Researcher: The target is the contact-dependent growth inhibition system immunity protein from Morganella psychrotolerans.

Target sequence: MINLNSADNKEFKVAVDFNGDYYYFVTLFDYGLWLPDYTLDPIILTKDAEAIDLGASLKKAFFRSETTDTKSSYIFDHQENKINYEKNTKKIMALGGYKNKKAFFKNMKHCGVRQVNDLITIRPSNHVKLEAWSGECISETDCVTIPASASDEELGHAIIEGFSRCRGRQF

Starting minibinder: MLTEEEEEARKLAEVFIAIRDGKAVEDYPYVMPLFIQLFYGYLAEKALENPEGLKLFIKALNSDGDSDEIEAILDEVEKVVS

The two are predicted to dock like this:
Amino acid sequence: MINLNSADNKEFKVAVDFNGDYYYFVTLFDYGLWLPDYTLDPIILTKDAEAIDLGASLKKAFFRSETTDTKSSYIFDHQENKINYEKNTKKIMALGGYKNKKAFFKNMKHCGVRQVNDLITIRPSNHVKLEAWSGECISETDCVTIPASASDEELGHAIIEGFSRCRGRQF
Amino acid sequence: MLTEEEEEARKLAEVFIAIRDGKAVEDYPYVMPLFIQLFYGYLAEKALENPEGLKLFIKALNSDGDSDEIEAILDEVEKVVS
Repeated sequence: MINLNSADNKEFKVAVDFNGDYYYFVTLFDYGLWLPDYTLDPIILTKDAEAIDLGASLKKAFFRSETTDTKSSYIFDHQENKINYEKNTKKIMALGGYKNKKAFFKNMKHCGVRQVNDLITIRPSNHVKLEAWSGECISETDCVTIPASASDEELGHAIIEGFSRCRGRQF
Repeated sequence: MLTEEEEEARKLAEVFIAIRDGKAVEDYPYVMPLFIQLFYGYLAEKALENPEGLKLFIKALNSDGDSDEIEAILDEVEKVVS
């Protein structure tokens, strides 16, 4: 058995969202595009989470990409993707006590977190639509970078810094 | 004789079509649910074909982007396509 060094294939992505009340850690999977699987629950922490808990949750979310078997048969089906997204969103809103999507999303910040080998990059975003974020007004110097060997507490502080750099319109 | 808004919308339409066609886009302009991305790709195609399609695409781009609004615009697209 030849086990090639796959350091150049070690890439992981997690979406981390924060709406002022809860943090949501969503593992992304490589289907040719990096996409969430809406049949899987996010890791959820309250706004009172400490930096160490945020960092630990990020590591758990990265680990899910290696340990979770996701079937891709539904991902590109437009109707199934819509149904699963709406079902997941309603479930999460109910858990957090949100009565409507505007209350849930209006203050939602999104950071794209990528690990390539030993480097983690946290990319802030611009909240430009109720349920969508963009890179508009976000430069490469706005990203937060940190070694993957960093402690959970250091990772958590990096996530908090990433959210401090997010922008957004008022909804 | 396109307005500045219409010219920018047509450029963005090409980006959404590229995404729909599976082309790599490193600076993807939006993080959004896949079904909405695919919807924008269909609208983008119509936007490049005729003025009514361009109006609907701009309407979608100017919306608040919640999925209920997007569903309503999908219904409008089906009427234009017929």

Modeller: None of these binders has been made or tested; structures and binding effects alike are computed predictions.

Researcher: Is p.Tyr40Ala/p.Ser67Ile predicted to make the binder stickier?

Modeller: No, far less sticky. In the parent sequence, Tyr40 in helix 2 only grazes target Lys129, while Ser67 in helix 4 hydrogen-bonds to target Lys101 and Glu131. Isoleucine lacks serine's hydroxyl, but the variant has no reliable placement on the target, so neither mutation can be singled out.

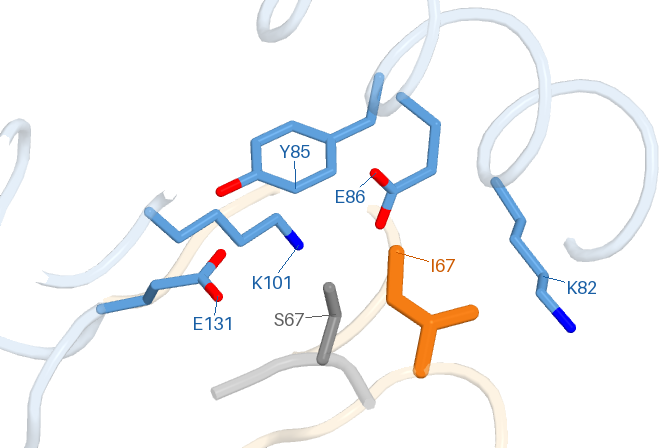
The p.Ser67Ile site with target Lys101 and Glu131, showing the old side chain in gray, the new in orange and target residues in blue. These views use one predicted model apiece and draw its polar contacts as dashes; only those that persist from model to model count as bonds in the text.

Researcher: What does p.Ala60Gly/p.Glu71Asp do to the modelled interaction?

Modeller: It loosens it. Asp71 in helix 4 keeps the salt bridge to target Lys82, and position 60 still brushes target Lys129, but binder Phe35 loses its hydrogen bond to target Asn81. Glycine might destabilize helix 3, though that is an inference.

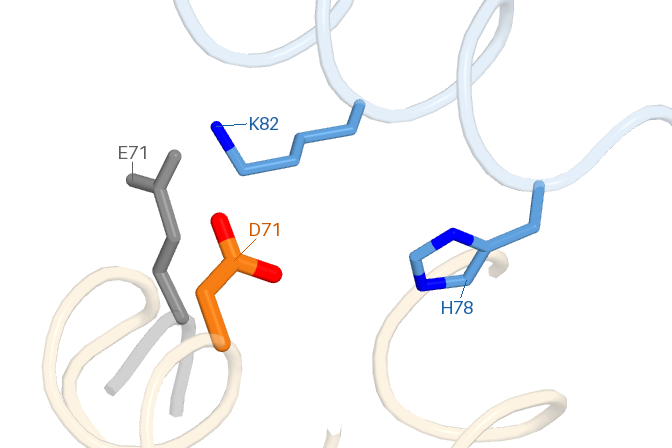
The p.Glu71Asp site with target His78 and Lys82.

Researcher: Does predicted binding survive p.Ala24Pro/p.Leu34Phe intact?

Modeller: Yes, and it improves, so this becomes the parent sequence. Leu34 in helix 2 lies against target Leu35 and Phe76; the larger Phe34 also reaches target Leu33, plausibly covering that hydrophobic patch better. Loop residue Pro24 skims target Gly32 and Leu33, where alanine made no lasting contact. Either mutation could contribute.

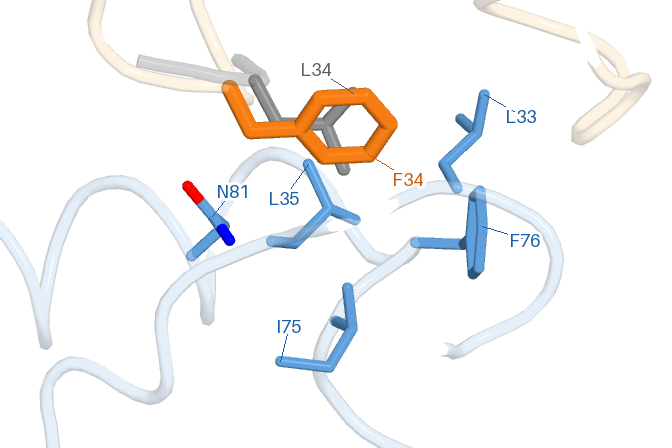
The p.Leu34Phe site with target Leu33, Leu35 and Phe76.

Researcher: Good or bad for predicted binding: p.Tyr28Phe/p.Asn62Arg?

Modeller: Very bad. Loop residue 28 loses its hold on target Leu33. Arg62 in helix 3, like the asparagine, hardly meets target Lys129, but it puts positive charge near that lysine, which may be unfavorable.

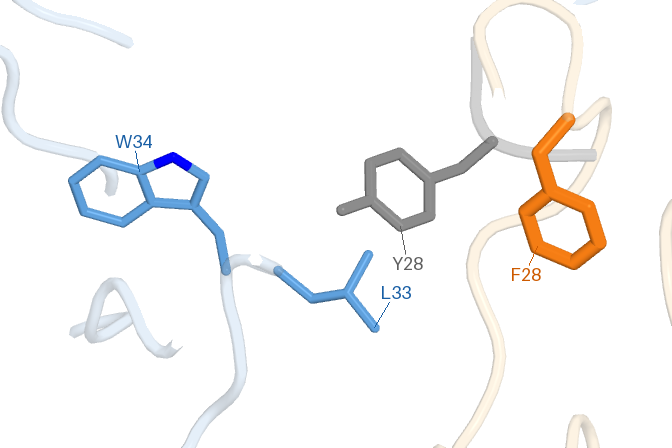
The p.Tyr28Phe site with target Leu33 and Trp34.

Researcher: Should we expect a stickier binder from p.Pro24Asn/p.Pro33Val?

Modeller: No, the prediction is much less sticky, with no dependable bound arrangement. The parent's Pro33 rests against target Tyr85, and Pro24 lightly touches the target. Prolines restrict the backbone, so losing both may leave these loop positions too flexible.

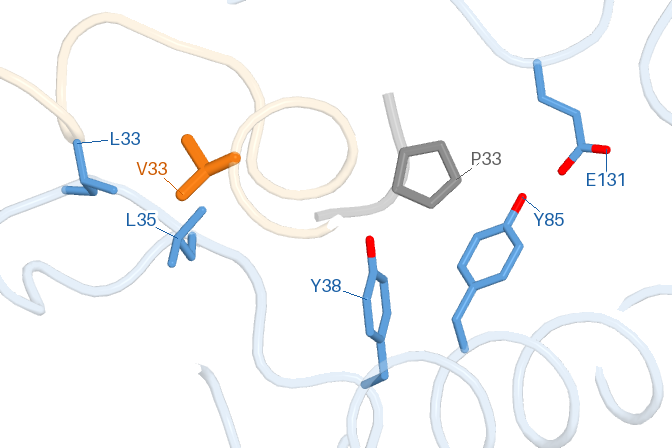
The p.Pro33Val variant laid onto the earlier design's pose, with target Tyr38, Tyr85 and Glu131.

Researcher: Say what p.Pro24Tyr/p.Val31Ser is predicted to do to the interaction.

Modeller: It loosens it greatly. Binder loop residue Val31 sits against target His110 and Trp133. Serine keeps the backbone hydrogen bond to Trp133 and adds a bond to His110, but gives up the packing against the tryptophan. Tyr24 finds no lasting contact. The new hydrogen bond apparently cannot offset losing the nonpolar contact, the proline, or both.

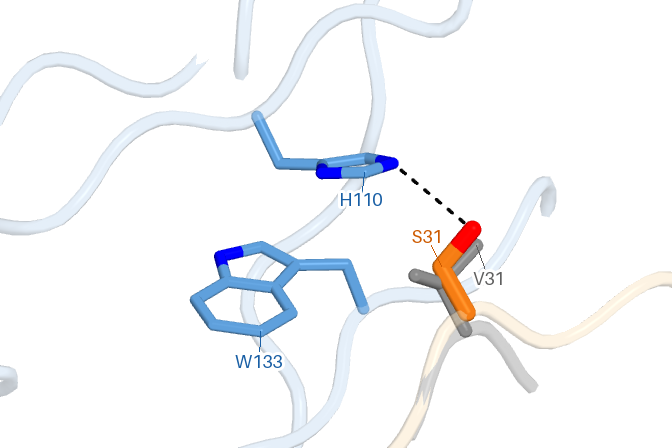
The p.Val31Ser site with target His110 and Trp133.

Researcher: Does modelled binding come through p.Tyr30Phe/p.Pro33Gly intact?

Modeller: No, it weakens, and the binder shifts. Loop residue 30 trades packing against target Val128, Lys129, Ala132 and Ser134 for a backbone bond to target Gly135. Gly33 leaves target Tyr85, and binder Val31 loses its grip on target His110 and Trp133. A more flexible loop could explain the slip.

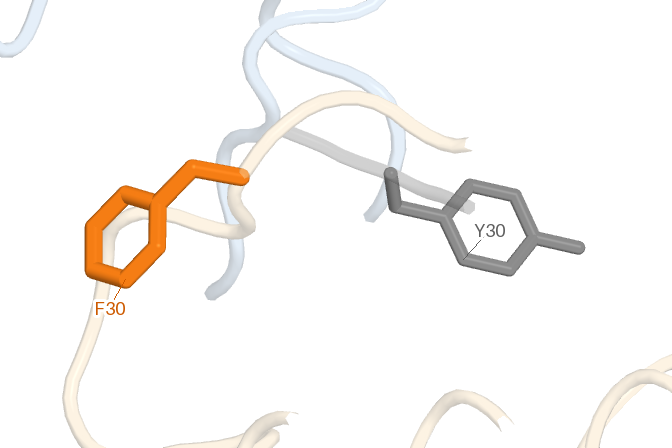
The p.Tyr30Phe site, with the old binder laid onto the new pose and no target residue close enough to draw.

Researcher: Is p.Tyr30His/p.Asp64Asn good or bad for predicted binding?

Modeller: Very bad, and the placement becomes uncertain. Histidine offers a smaller, more polar ring where Tyr30 meets target Val128 and Ala132. Asparagine removes the charge that lets loop residue Asp64 form a salt bridge with target Arg169. Either loss could matter.

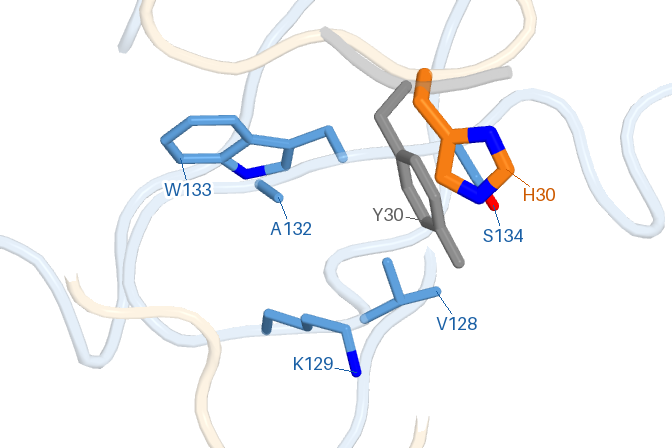
The p.Tyr30His site with target Val128, Lys129 and Ala132.

Researcher: Does p.Pro24Gln/p.Phe35Glu make the binder stickier in the predictions?

Modeller: No, less sticky. Phe35 in helix 2 nestles among target His78, Asn81, Lys82 and Tyr85. Glutamate keeps only Tyr85 of these and hydrogen-bonds to target Tyr38, as the binder moves and its Glu71 loses the salt bridge to Lys82. Gln24 makes no steady contact. The site probably suits a broad ring better than a charge.

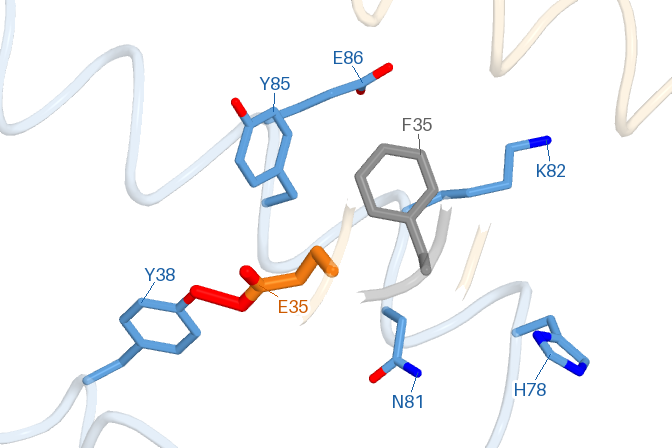
The p.Phe35Glu site with target Tyr38, His78, Asn81, Lys82 and Tyr85.

Researcher: What does p.Ser63Asp/p.Asp66Ser do to the predicted interaction?

Modeller: It tightens it greatly, and this becomes the parent sequence. In this loop, Asp66 sits near the like-charged target Glu131, and serine likely relieves that repulsion. Asp63 keeps the backbone hydrogen bond to target Lys129. Nearby, binder Ser67 regains a hydrogen bond to target Lys101, while binder Pro33 and Asp64 settle against target Glu131 and Lys129 respectively. The two mutations' shares aren't separated.

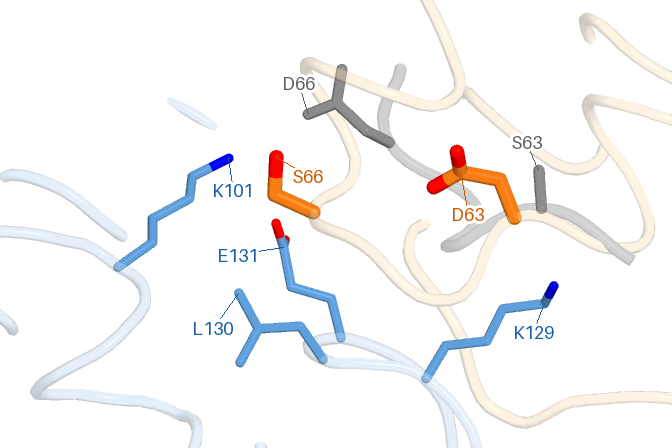
The p.Ser63Asp/p.Asp66Ser sites with target Lys101, Lys129 and Glu131.

Researcher: Is binding expected to survive p.Tyr30Val/p.Asp64Glu?

Modeller: Yes, it is predicted to stay intact, with no gain to carry forward. Val30 touches target Ser134 instead of Val128, Lys129 and Ala132, so the ring seems dispensable. Glu64 packs less closely but retains the salt bridge to target Arg169 and the backbone bond to target Leu130, suggesting that charge matters more than length.

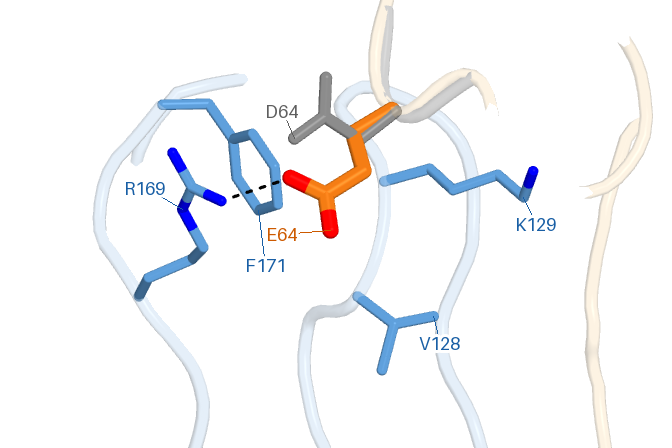
The p.Asp64Glu site with target Lys129 and Arg169.

Researcher: Good or bad for modelled binding: p.Val31Ile/p.Glu71Asp?

Modeller: Neither, so the parent sequence stays. Isoleucine, branched and nonpolar like valine, preserves the contacts with target His110 and Trp133. Asp71 still pairs with target Lys82. Its tolerance here casts suspicion on Gly60 in the earlier pairing, although the background differs.

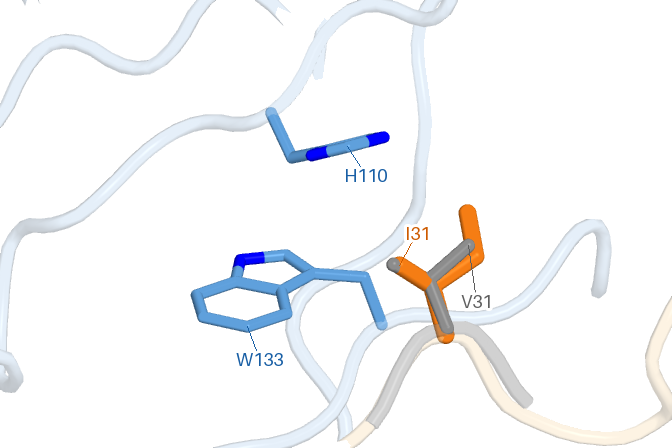
The p.Val31Ile site with target His110 and Trp133.

Researcher: Would p.Phe39Tyr/p.Asp63Asn give a stickier binder, by prediction?

Modeller: No, about equally sticky, and it isn't kept. Either ring at position 39 in helix 2 leans on target His78. Asn63 maintains the backbone bond to target Lys129, so a negative charge there looks optional. That hints that removing Asp66 drove the earlier gain.

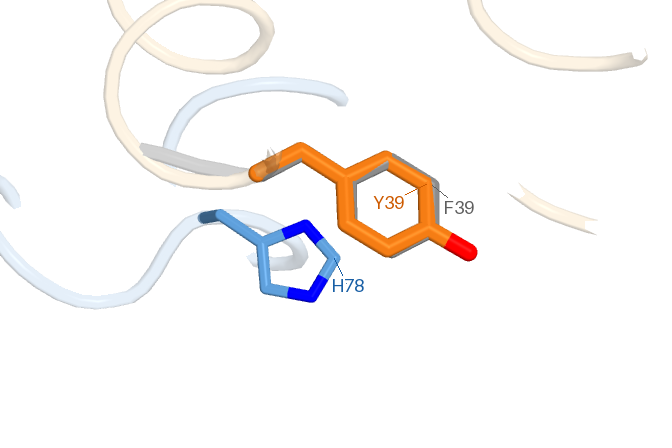
The p.Phe39Tyr site with target His78.

Researcher: Say what p.Tyr30Asp/p.Ala60Glu does to the computed interaction.

Modeller: It loosens it severely, leaving no trustworthy bound structure. Aspartate puts a charge where Tyr30 covers nonpolar target Val128 and Ala132, which could be costly. Glutamate adds bulk and charge where Ala60 just brushes target Lys129. There are no reliable new contacts to tell which matters.

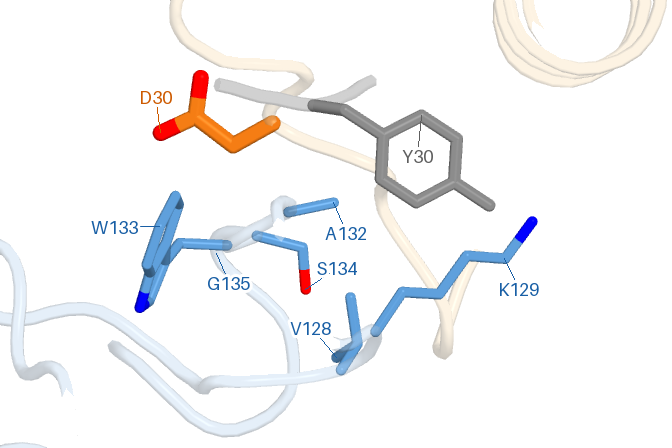
The p.Tyr30Asp site with target Val128, Lys129 and Ala132.

Researcher: Does predicted binding survive p.Asp63Ser/p.Ser67His intact?

Modeller: No, it weakens sharply. Ser63 keeps the backbone bond to target Lys129, but His67 loses serine's hydrogen bonds to target Lys101 and Glu131 and lies against target Lys82 instead. Binder Pro33 also parts from Glu131. Since earlier parents carried Ser63, the bulky histidine is the likelier cause.

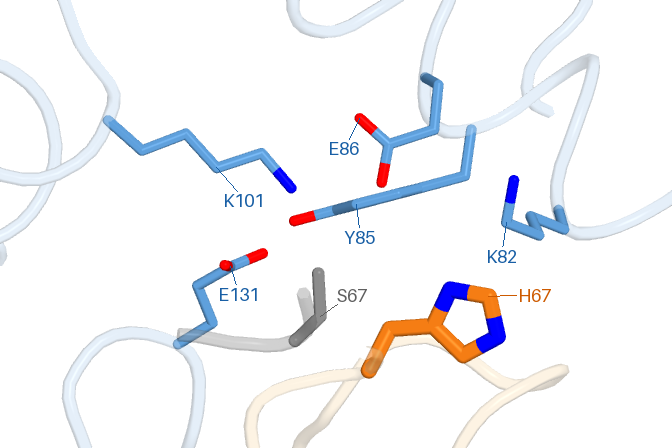
The p.Ser67His site with target Lys82, Lys101 and Glu131.

Researcher: And p.Tyr28Phe/p.Tyr30Gln: good or bad for predicted binding?

Modeller: Neither, and the parent sequence stands. Phe28 keeps the contact with target Leu33 this time, which points toward Arg62 in the earlier loss without proving it. Gln30 still lies against target Val128 and Ala132, though it loses Lys129, and binder Val31 stops packing against target Trp133.

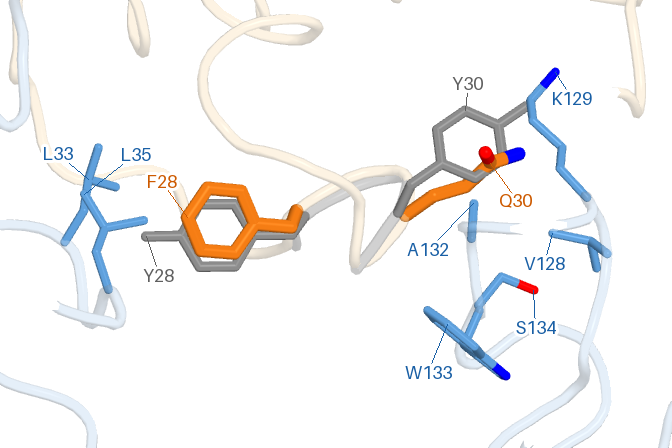
The p.Tyr28Phe/p.Tyr30Gln sites with target Leu33, Val128 and Ala132.

Researcher: Which design comes out best?

Modeller: The one carrying p.Ala24Pro/p.Leu34Phe/p.Ser63Asp/p.Asp66Ser, which has a confidently modelled interface and is predicted to bind far better than the start.

Its sequence: MLTEEEEEARKLAEVFIAIRDGKPVEDYPYVMPFFIQLFYGYLAEKALENPEGLKLFIKALNDDGSSDEIEAILDEVEKVVS

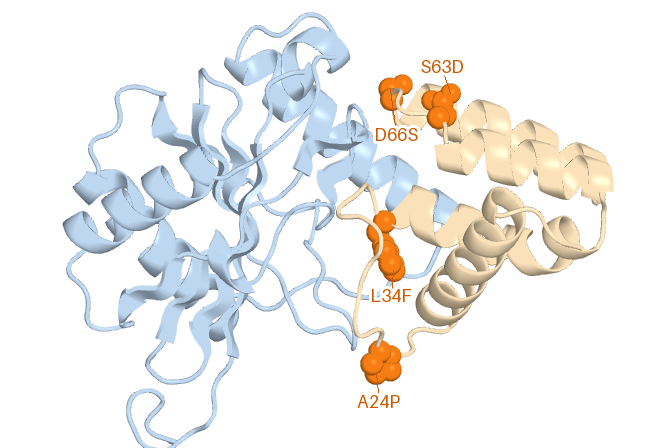
The whole final complex, with the target pale blue, the binder pale orange and side chains that differ from the start as orange spheres.

Researcher: So what does this target want from a binder?

Modeller: The predictions favor a hydrophobic face with well-matched polar contacts beside it, though paired mutations make individual preferences tentative. Helix 2 supplies Phe34 for target Leu33, Leu35, Ile75 and Phe76, Phe35 for target Asn81, Lys82 and Tyr85, and an aromatic ring at 39 for target His78. The preceding loop does best with prolines at 24 and 33, and valine or isoleucine at 31 facing target His110 and Trp133. Position 30 tolerates tyrosine, valine or glutamine.

On the polar side, they favor acidic residues at 64 and 71 for target Arg169 and Lys82, and serine at 67 for target Lys101 and Glu131. Position 63 bonds through the backbone and accepts aspartate or asparagine. They suggest avoiding negative charge at 66 beside target Glu131 or at 30 and 35, bulk at 67, arginine at 62, and replacing Ala60 or either proline.